The binder covers a mostly helical face of the HTH cro/C1-type domain-containing protein from Arthrobacter sp. U41. Leucine and phenylalanine side chains form a hydrophobic patch there, bordered by an alanine-rich stretch of helix and a loop with exposed backbone.

Target sequence: MASSMSEAIRGHMGRQHLSGNRLAAMAGVSQNYMAKRLRDDAPLTLDDVESISAALGVPVLALFNETAQLAAKRRLVLIRDTN

The binder is a nanobody, with this starting sequence: QVQLQESGGGLVQAGGSLRLSCAASGSTYGIYVMGWYRQAPGKEREFVAGILDNGSTYYADSVKGRFTISRDNAKNTVYLQMNSLKPEDTAVYYCAVFVVSYTSGGRVVVADYFYWGQGTQVTVSS

The predicted pose of the binder on its target:
């Protein structure tokens, strides 16, 4: 199941031209750990979100705000798809 | 399951003040972020203000210096004090909360546990 937080993070990675390997190094986690979270195969911890926020140079509340907006957009898309 | 009840909206003249409240009930353990969003007709929902469980706050630029967010953790209630209101602040204001989950090992995980209120109308006349 896709998570809106992982989508927000991937959006920032795209804008900053950061690979998952580079983000993992900056956040202090292994490549495999980061890759699983970025493809939604495992959940992000709150500590992970804080480390990623620091690596991206954005406040943690900005990531949660973006996540909330993406979740609202996904809800609209899901309503259409279930018709 | 978290239920949200907004109150405090209404009609006010430009330059006036309103105080919004939003009480959370139900499974309120793990509420990490509480915040306010707004949606004007024909516009997308936009962030207004947010507050973490530790009291750290974050405001949209358009409201800085005029709006103050606060929370009462004992009541699971978030407030938005809106001063110096402008016609541009006219919108439906939504309370939102984000809830973290705990694993059996006690780790705090982030998932899509966002809860939204039904909204309260704020109308600012010139």
């Amino acid at each position: 199941m896709a998570s809106s937080m992982s989508e927000a993070i991937r959006g920032h990675m795209g804008r900053q031209h950061l690979s998952g390997n580079r983000l993992a190094a900056m956040a202090g986690v292994s490549q495999n750990y980061m890759a699983k979270r970025l493809r939604d195969d495992a959940p992000l911890t709150l500590d992970d979100v804080e480390s990623i926020s620091a690596a991206l140079g954005v406040p943690v509340l900005a990531l949660f705000n973006e996540t909330a907006q993406l979740a609202a957009k996904r809800r609209l898309v899901l309503i259409r798809d279930t018709n | 399951q978290v239920q949200l009840q907004e109150s405090g909206g209404g009609l006010v003249q430009a330059g006036g003040s309103l105080r919004l409240s939003c009480a959370a009930s139900g499974s309120t353990y793990g509420i990490y972020v509480m915040g306010w969003y707004r949606q004007a007709p024909g516009k997308e929902r936009e962030f207004v203000a947010g507050i973490l469980d530790n009291g750290s706050t974050y405001y949209a630029d358009s409201v800085k210096g005029r709006f103050t967010i606060s929370r009462d953790n004992a009541k699971n209630t978030v407030y938005l004090q809106m001063n110096s209101l402008k016609p541009e602040d006219t919108a439906v204001y939504y309370c939102a909360v984000f809830v973290v989950s705990y694993t059996s090992g006690g780790r705090v995980v982030v998932a899509d546990y966002f809860y939204w209120g039904q909204g309260t109308q704020v109308t600012v006349s010139s």

Residues are numbered sequentially along each chain, not by an antibody scheme. At the outset, all three of the binder's CDR loops gather around target L46, L61 and F64. CDR3 also pairs with the backbone of target L44 and L46, while the framework meets target N65. Every structure and outcome here comes from computation, and none from measurement.

## Trial 1: Y32F

Y32F removes the hydroxyl from a CDR1 tyrosine that rests against target L46 and F64. The swap is predicted to be deleterious, so the starting design remains the current lead. The variant has no reliable modelled pose, but since the ring is preserved, the hydroxyl probably matters.

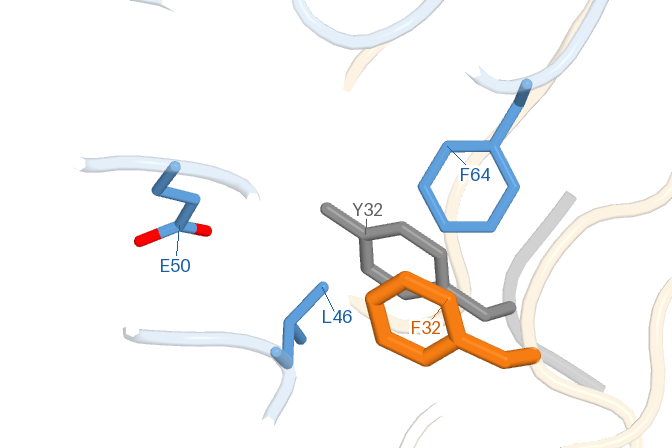
Y32F beside target L46, E50 and F64, with the old side chain gray, the new one orange and target residues blue. These views use one predicted model apiece and draw its polar contacts as dashes; some don't hold up in repeat predictions, and the text doesn't count them.

## Trial 2: Y32F/G50P/Y58H/D112H

Y32F returns alongside G50P, Y58H and D112H. In CDR2, G50 grazes target L61 and Y58 lies against L61 and A62, while D112 in CDR3 hydrogen-bonds to target S4. The combination scores below the current lead and is dropped. It cannot be placed with confidence, and although Y32F may account for the loss, the effects of the other swaps are unresolved.

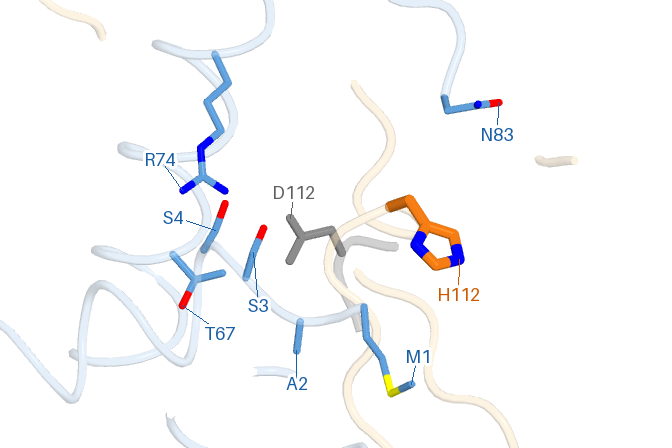
D112H, with nearby target residues including S3, S4 and T67.

## Trial 3: F114P

F114P replaces a CDR3 phenylalanine that lies across target T67, A68 and A71. The calculation favors the swap, and the variant becomes the current lead. P114 keeps the contact with target A68. In the framework, Y37 now meets target A68 and Q69, and E44 reaches target K73, although hydrogen bonds from binder Y37 to target N65 and from binder D112 to the target S4 side chain are lost. The compact proline may let the framework settle closer to the helix.

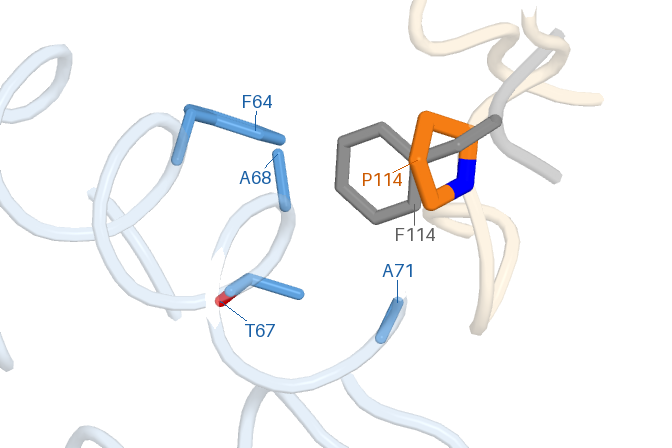
F114P beside target F64, T67, A68 and A71.

## Trial 4: L52W

L52W enlarges a CDR2 side chain that sits against target L61. The variant is expected to be a much weaker binder, so L52 stays. No dependable pose emerges, but a plausible reason is that an indole cannot fit where the two leucines meet.

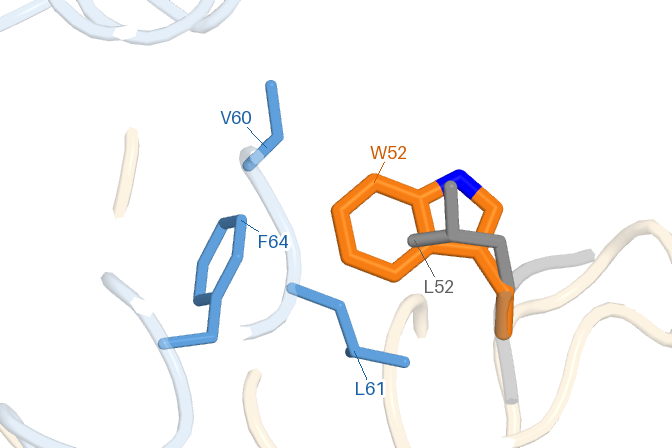
L52W near target V60, L61 and F64.

## Trial 5: Y102R/T103D

Y102R/T103D puts opposite charges on adjacent CDR3 positions, neither of which has a lasting contact with the target. The pair is predicted to be beneficial and joins the current lead. The new residues make no consistent target contact either, so the contacts do not explain the gain.

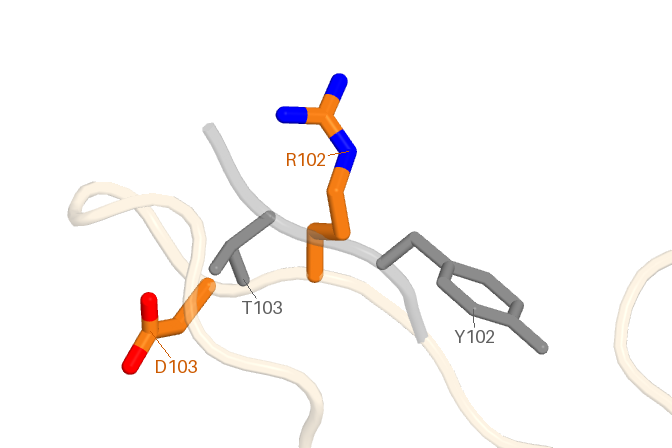
Y102R/T103D, with no target residue close enough to draw.

## Trial 6: V110L

V110L lengthens a CDR3 residue that touches target L46 and F64 and shares a backbone hydrogen bond with L44. The swap is predicted to destabilize the complex and is set aside. L110 keeps that bond and the F64 contact, but trades target L46 for M5. The shorter, beta-branched valine probably suits both this niche and the paired backbone better.

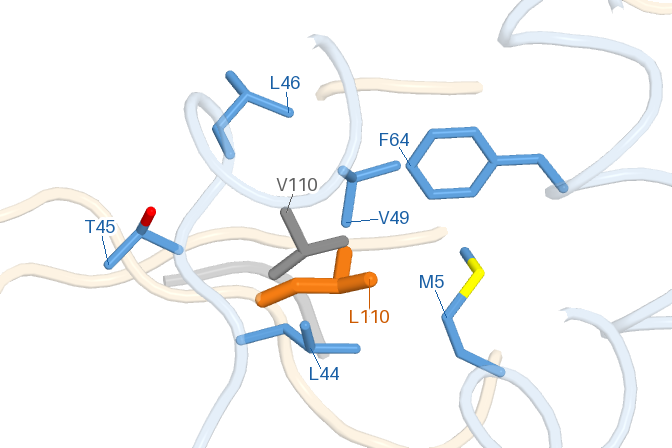
V110L among target M5, L44, T45, L46, V49 and F64.

## Trial 7: V33R/P114K

V33R/P114K introduces two long, positive side chains. V33 in CDR1 contacts target L61 and F64, and P114 sits on target A68. This variant scores far below the current lead and is discarded. Its pose is uncertain. Burying charge against nonpolar surface is costly, and either swap or both could incur that cost.

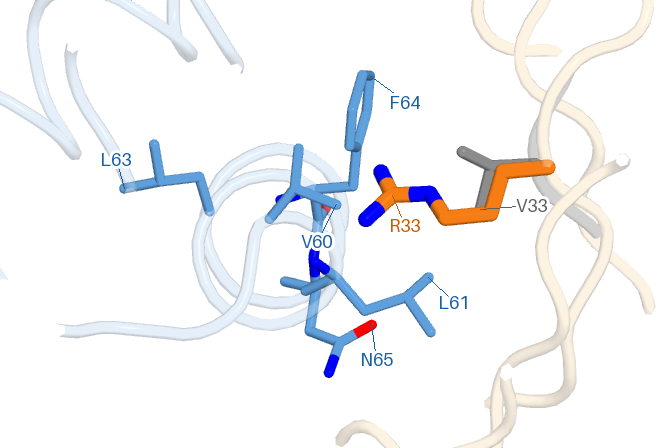
V33R laid onto the earlier design's pose, near target V60, L61, L63, F64 and N65.

## Trial 8: G50A/R107I/D112A/Y113R

G50A alters the glycine next to target L61, while R107I, D112A and Y113R alter CDR3. There, R107 leans on target T45 near the like-charged target R37, D112 hydrogen-bonds to target S3, and Y113 rests on target A71. The calculation strongly disfavors the set, and the current lead stands.

A50 makes only glancing contact and I107 still meets target T45, but A112 loses the hydrogen bond and R113 has no stable partner. Binder Y37 and F47 also let go of target Q69, as Y58 does of target A62. These scattered losses suggest a loosened interface, though no single swap can be blamed.

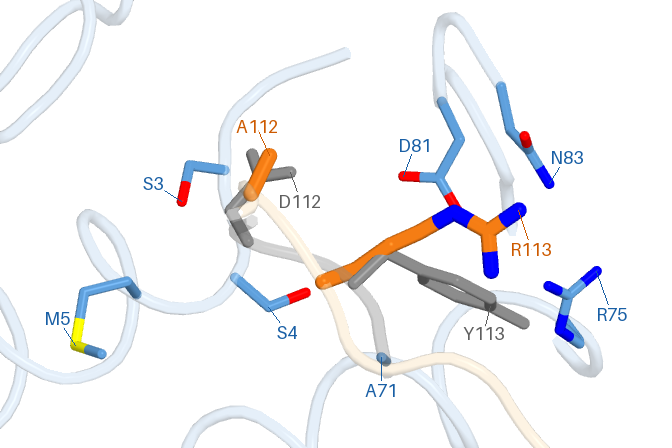
D112A/Y113R, with target residues including S3, S4, A71 and R75.

## Trial 9: Y32H/I51F/Y58I/F98R

Y32H/I51F/Y58I/F98R spans all three CDRs. In the current lead, Y32 touches target L46 and F64 and hydrogen-bonds to E50. Binder I51 skims target L61, Y58 covers target P59, L61 and A62, and F98 presses on target F64, T67 and A68.

The set is predicted to be strongly deleterious and is not kept. With no trustworthy pose, the cause is open, but making two neighbors of target F64 more polar is a likely contributor. The modelled bond to target E50 also offers a possible reason for the earlier Y32F result.

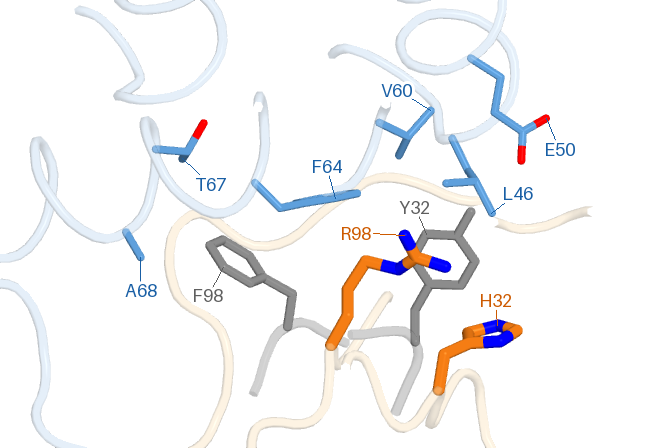
F98R and Y32H around target L46, E50, V60, F64, T67 and A68.

## Trial 10: Y113N

Y113N exchanges the CDR3 ring on target A71 for a small amide. The swap is predicted to be neutral, and the current lead keeps Y113. N113 hydrogen-bonds to target S4, while binder D112 loses its bond to target S3 and binder L52 its contact with target V60. The gain and losses may roughly cancel.

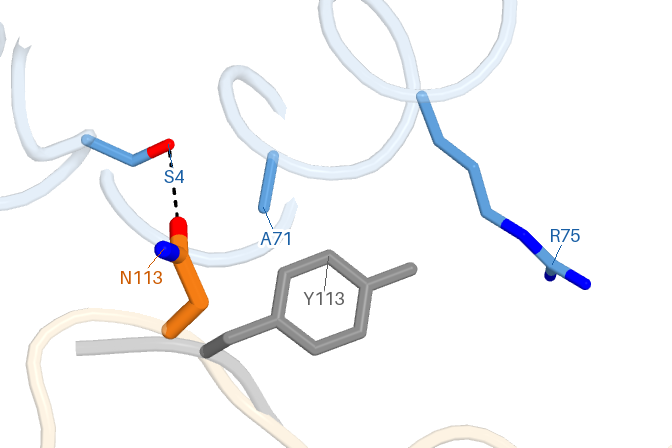
Y113N near target S4, A71 and R75.

## Trial 11: Y58G

Y58G removes the CDR2 side chain that covers target P59, L61 and A62. The variant scores above the current lead and takes its place. G58 only brushes target L61, and contacts from binder V33 to target L61 and from binder L52 to target V60 also disappear. The contacts do not explain the gain, though glycine might relieve crowding or backbone strain.

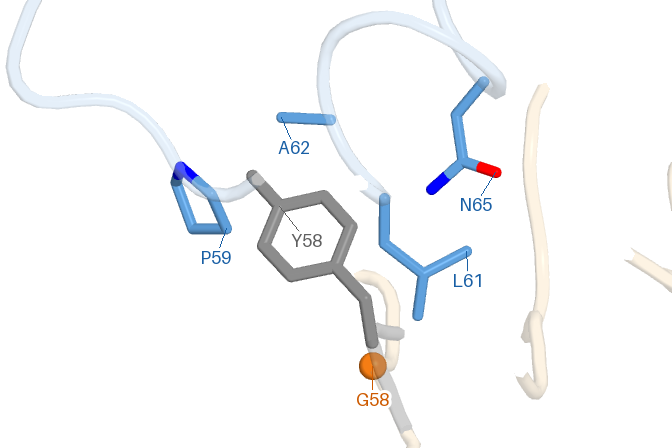
Y58G beside target P59, L61, A62 and N65.

## Trial 12: R107F/Y113D

R107F/Y113D replaces the arginine that lies on target T45 near R37, along with the tyrosine on target A71. The variant scores about level with the current lead and is not adopted. F107 has little contact with target T45, and D113 hydrogen-bonds to target S4, as N113 did. Any relief of charge repulsion may be offset by lost packing.

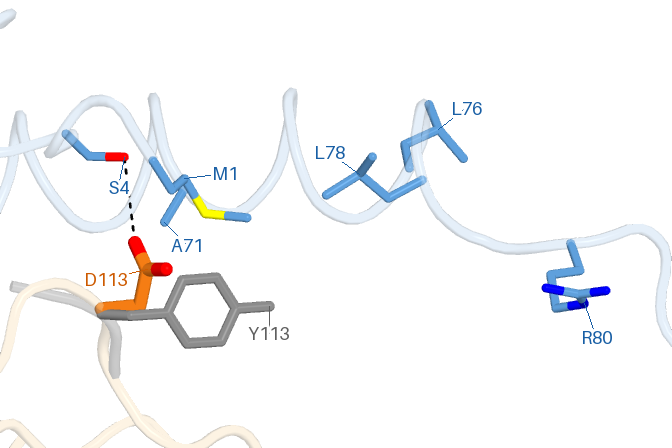
Y113D, with target residues including S4 and A71.

## Trial 13: Y29S/I51T/D112P/Y113H

Y29S and I51T change residues at the margins: Y29 in CDR1 has no regular target contact, and I51 skims target L61. D112P and Y113H replace the CDR3 residues that bond to target S3 and rest on A71, respectively. Together the swaps are predicted to stabilize the complex, and all four enter the current lead.

S29 and H113 have no persistent partner, T51 still skims target L61, and P112 lightly touches target S3 and S4. No new contact accounts for the gain. Proline might stiffen CDR3 in a useful shape, but its effect is not isolated.

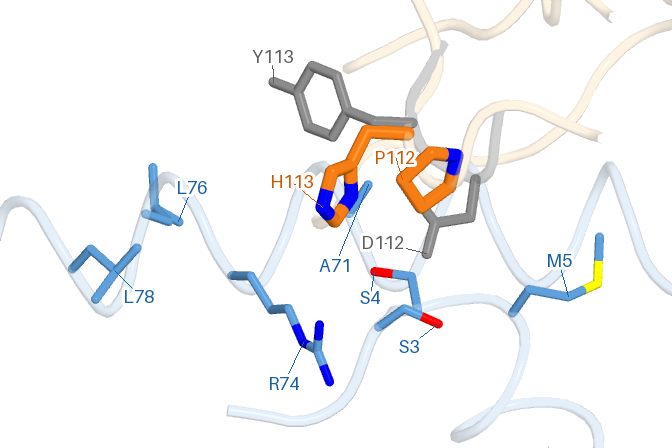
D112P/Y113H, with target residues including S3, S4, M5 and A71.

## Trial 14: T51I/N54S/G58Y/V108L

T51I and G58Y restore starting residues at positions that now only brush target L61, and N54S changes a CDR2 residue with no lasting contact. V108L enlarges a CDR3 valine that touches target L46 and pairs with its backbone. A far weaker binder is expected, and the current lead is retained.

The modelled pose changes. L108 pairs with the backbone of target M5 and contacts M5, L44 and L46, while Y58 bonds to target E50 and touches V60. Binder S54 grazes target E50, and I51 has no consistent contact. The longer leucine may upset the CDR3 pairing, but the other swaps could contribute, especially the reversal of the favored Y58G.

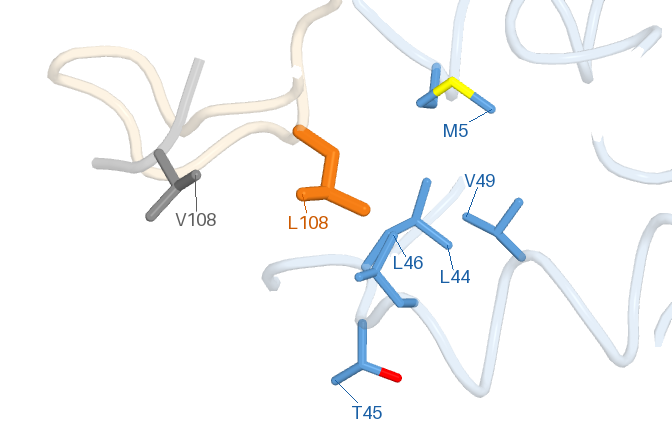
V108L, with the old binder laid onto the new pose, near target M5, L44, T45, L46 and V49.

## Trial 15: S104R

S104R adds a positive charge at a CDR3 position without sustained target contact. The calculation neither favors nor disfavors it, so S104 stays. The arginine finds no regular partner either, which probably explains why it is tolerated.

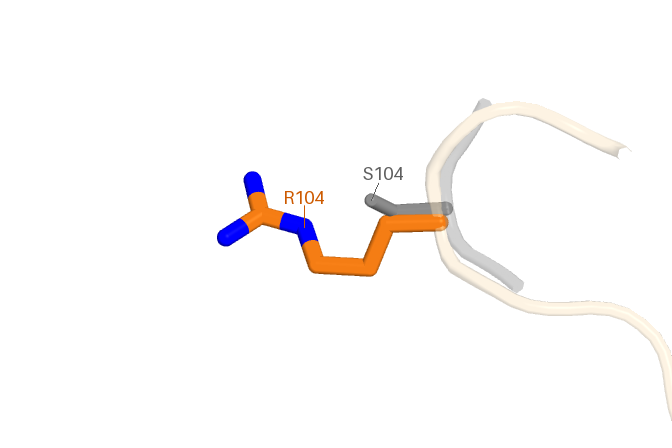
S104R, with no target residue near enough to show.

## Trial 16: S56T

S56T adds a methyl group to a CDR2 serine that does not consistently engage the target. The predicted effect is neutral, leaving the current lead unchanged. T56 is likewise unengaged, so the methyl probably has little to act on.

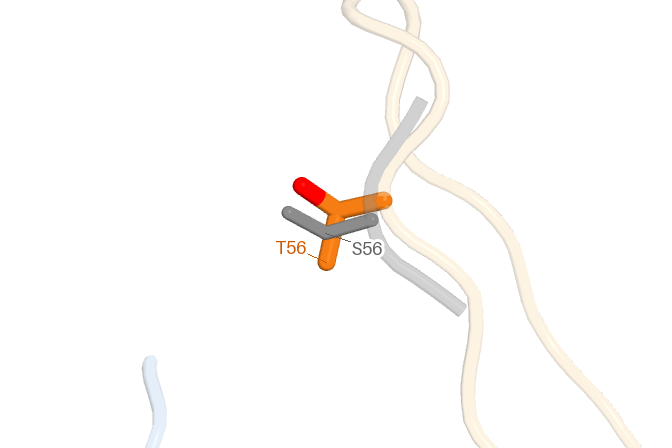
S56T, with no target residue within drawing range.

## What the target wants

The best design carries Y29S/I51T/Y58G/Y102R/T103D/D112P/Y113H/F114P. It scores far above the start, and its interface is predicted with confidence.

Final sequence: QVQLQESGGGLVQAGGSLRLSCAASGSTSGIYVMGWYRQAPGKEREFVAGTLDNGSTGYADSVKGRFTISRDNAKNTVYLQMNSLKPEDTAVYYCAVFVVSRDSGGRVVVAPHPYWGQGTQVTVSS

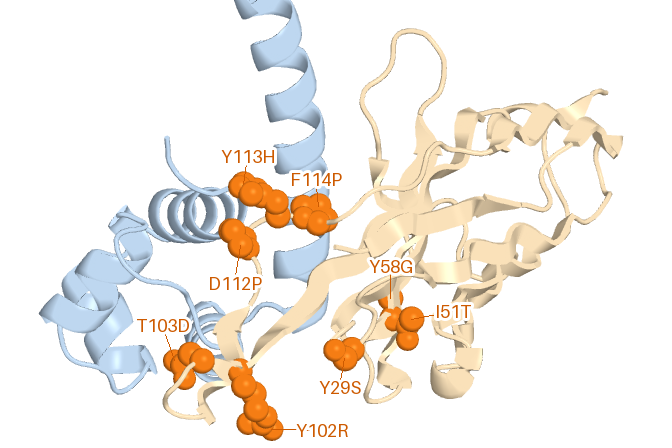
The final complex, with the target pale blue, the binder pale orange and side chains that differ from the start as orange spheres.

The predictions favor a close, largely hydrophobic fit around target L46, L61 and F64, supplied by aromatic Y32 and F98 and aliphatic V33 and L52 on the binder. Tyrosine is preferred to phenylalanine at position 32, and leucine to tryptophan at 52. Binder V108 and V110 pair with the backbone of target L46 and L44, and compact valine appears to suit both sites, with the cleaner evidence at 110.

Along the target's alanine-rich helix, proline is favored over phenylalanine at binder position 114. The framework covers much of this stretch through Y37, R45, F47 and W116, and binder E44 forms a salt bridge with target K73. At the binder's edges, position 58 does well without a side chain, and 56, 104 and 113 tolerate change.

The calculations argue against extra bulk at snug positions and against disturbing the CDR3 backbone pairing. Less certainly, since those swaps come only in combination, they also disfavor positive charge at binder positions 33, 98 and 114, which face largely nonpolar target surface.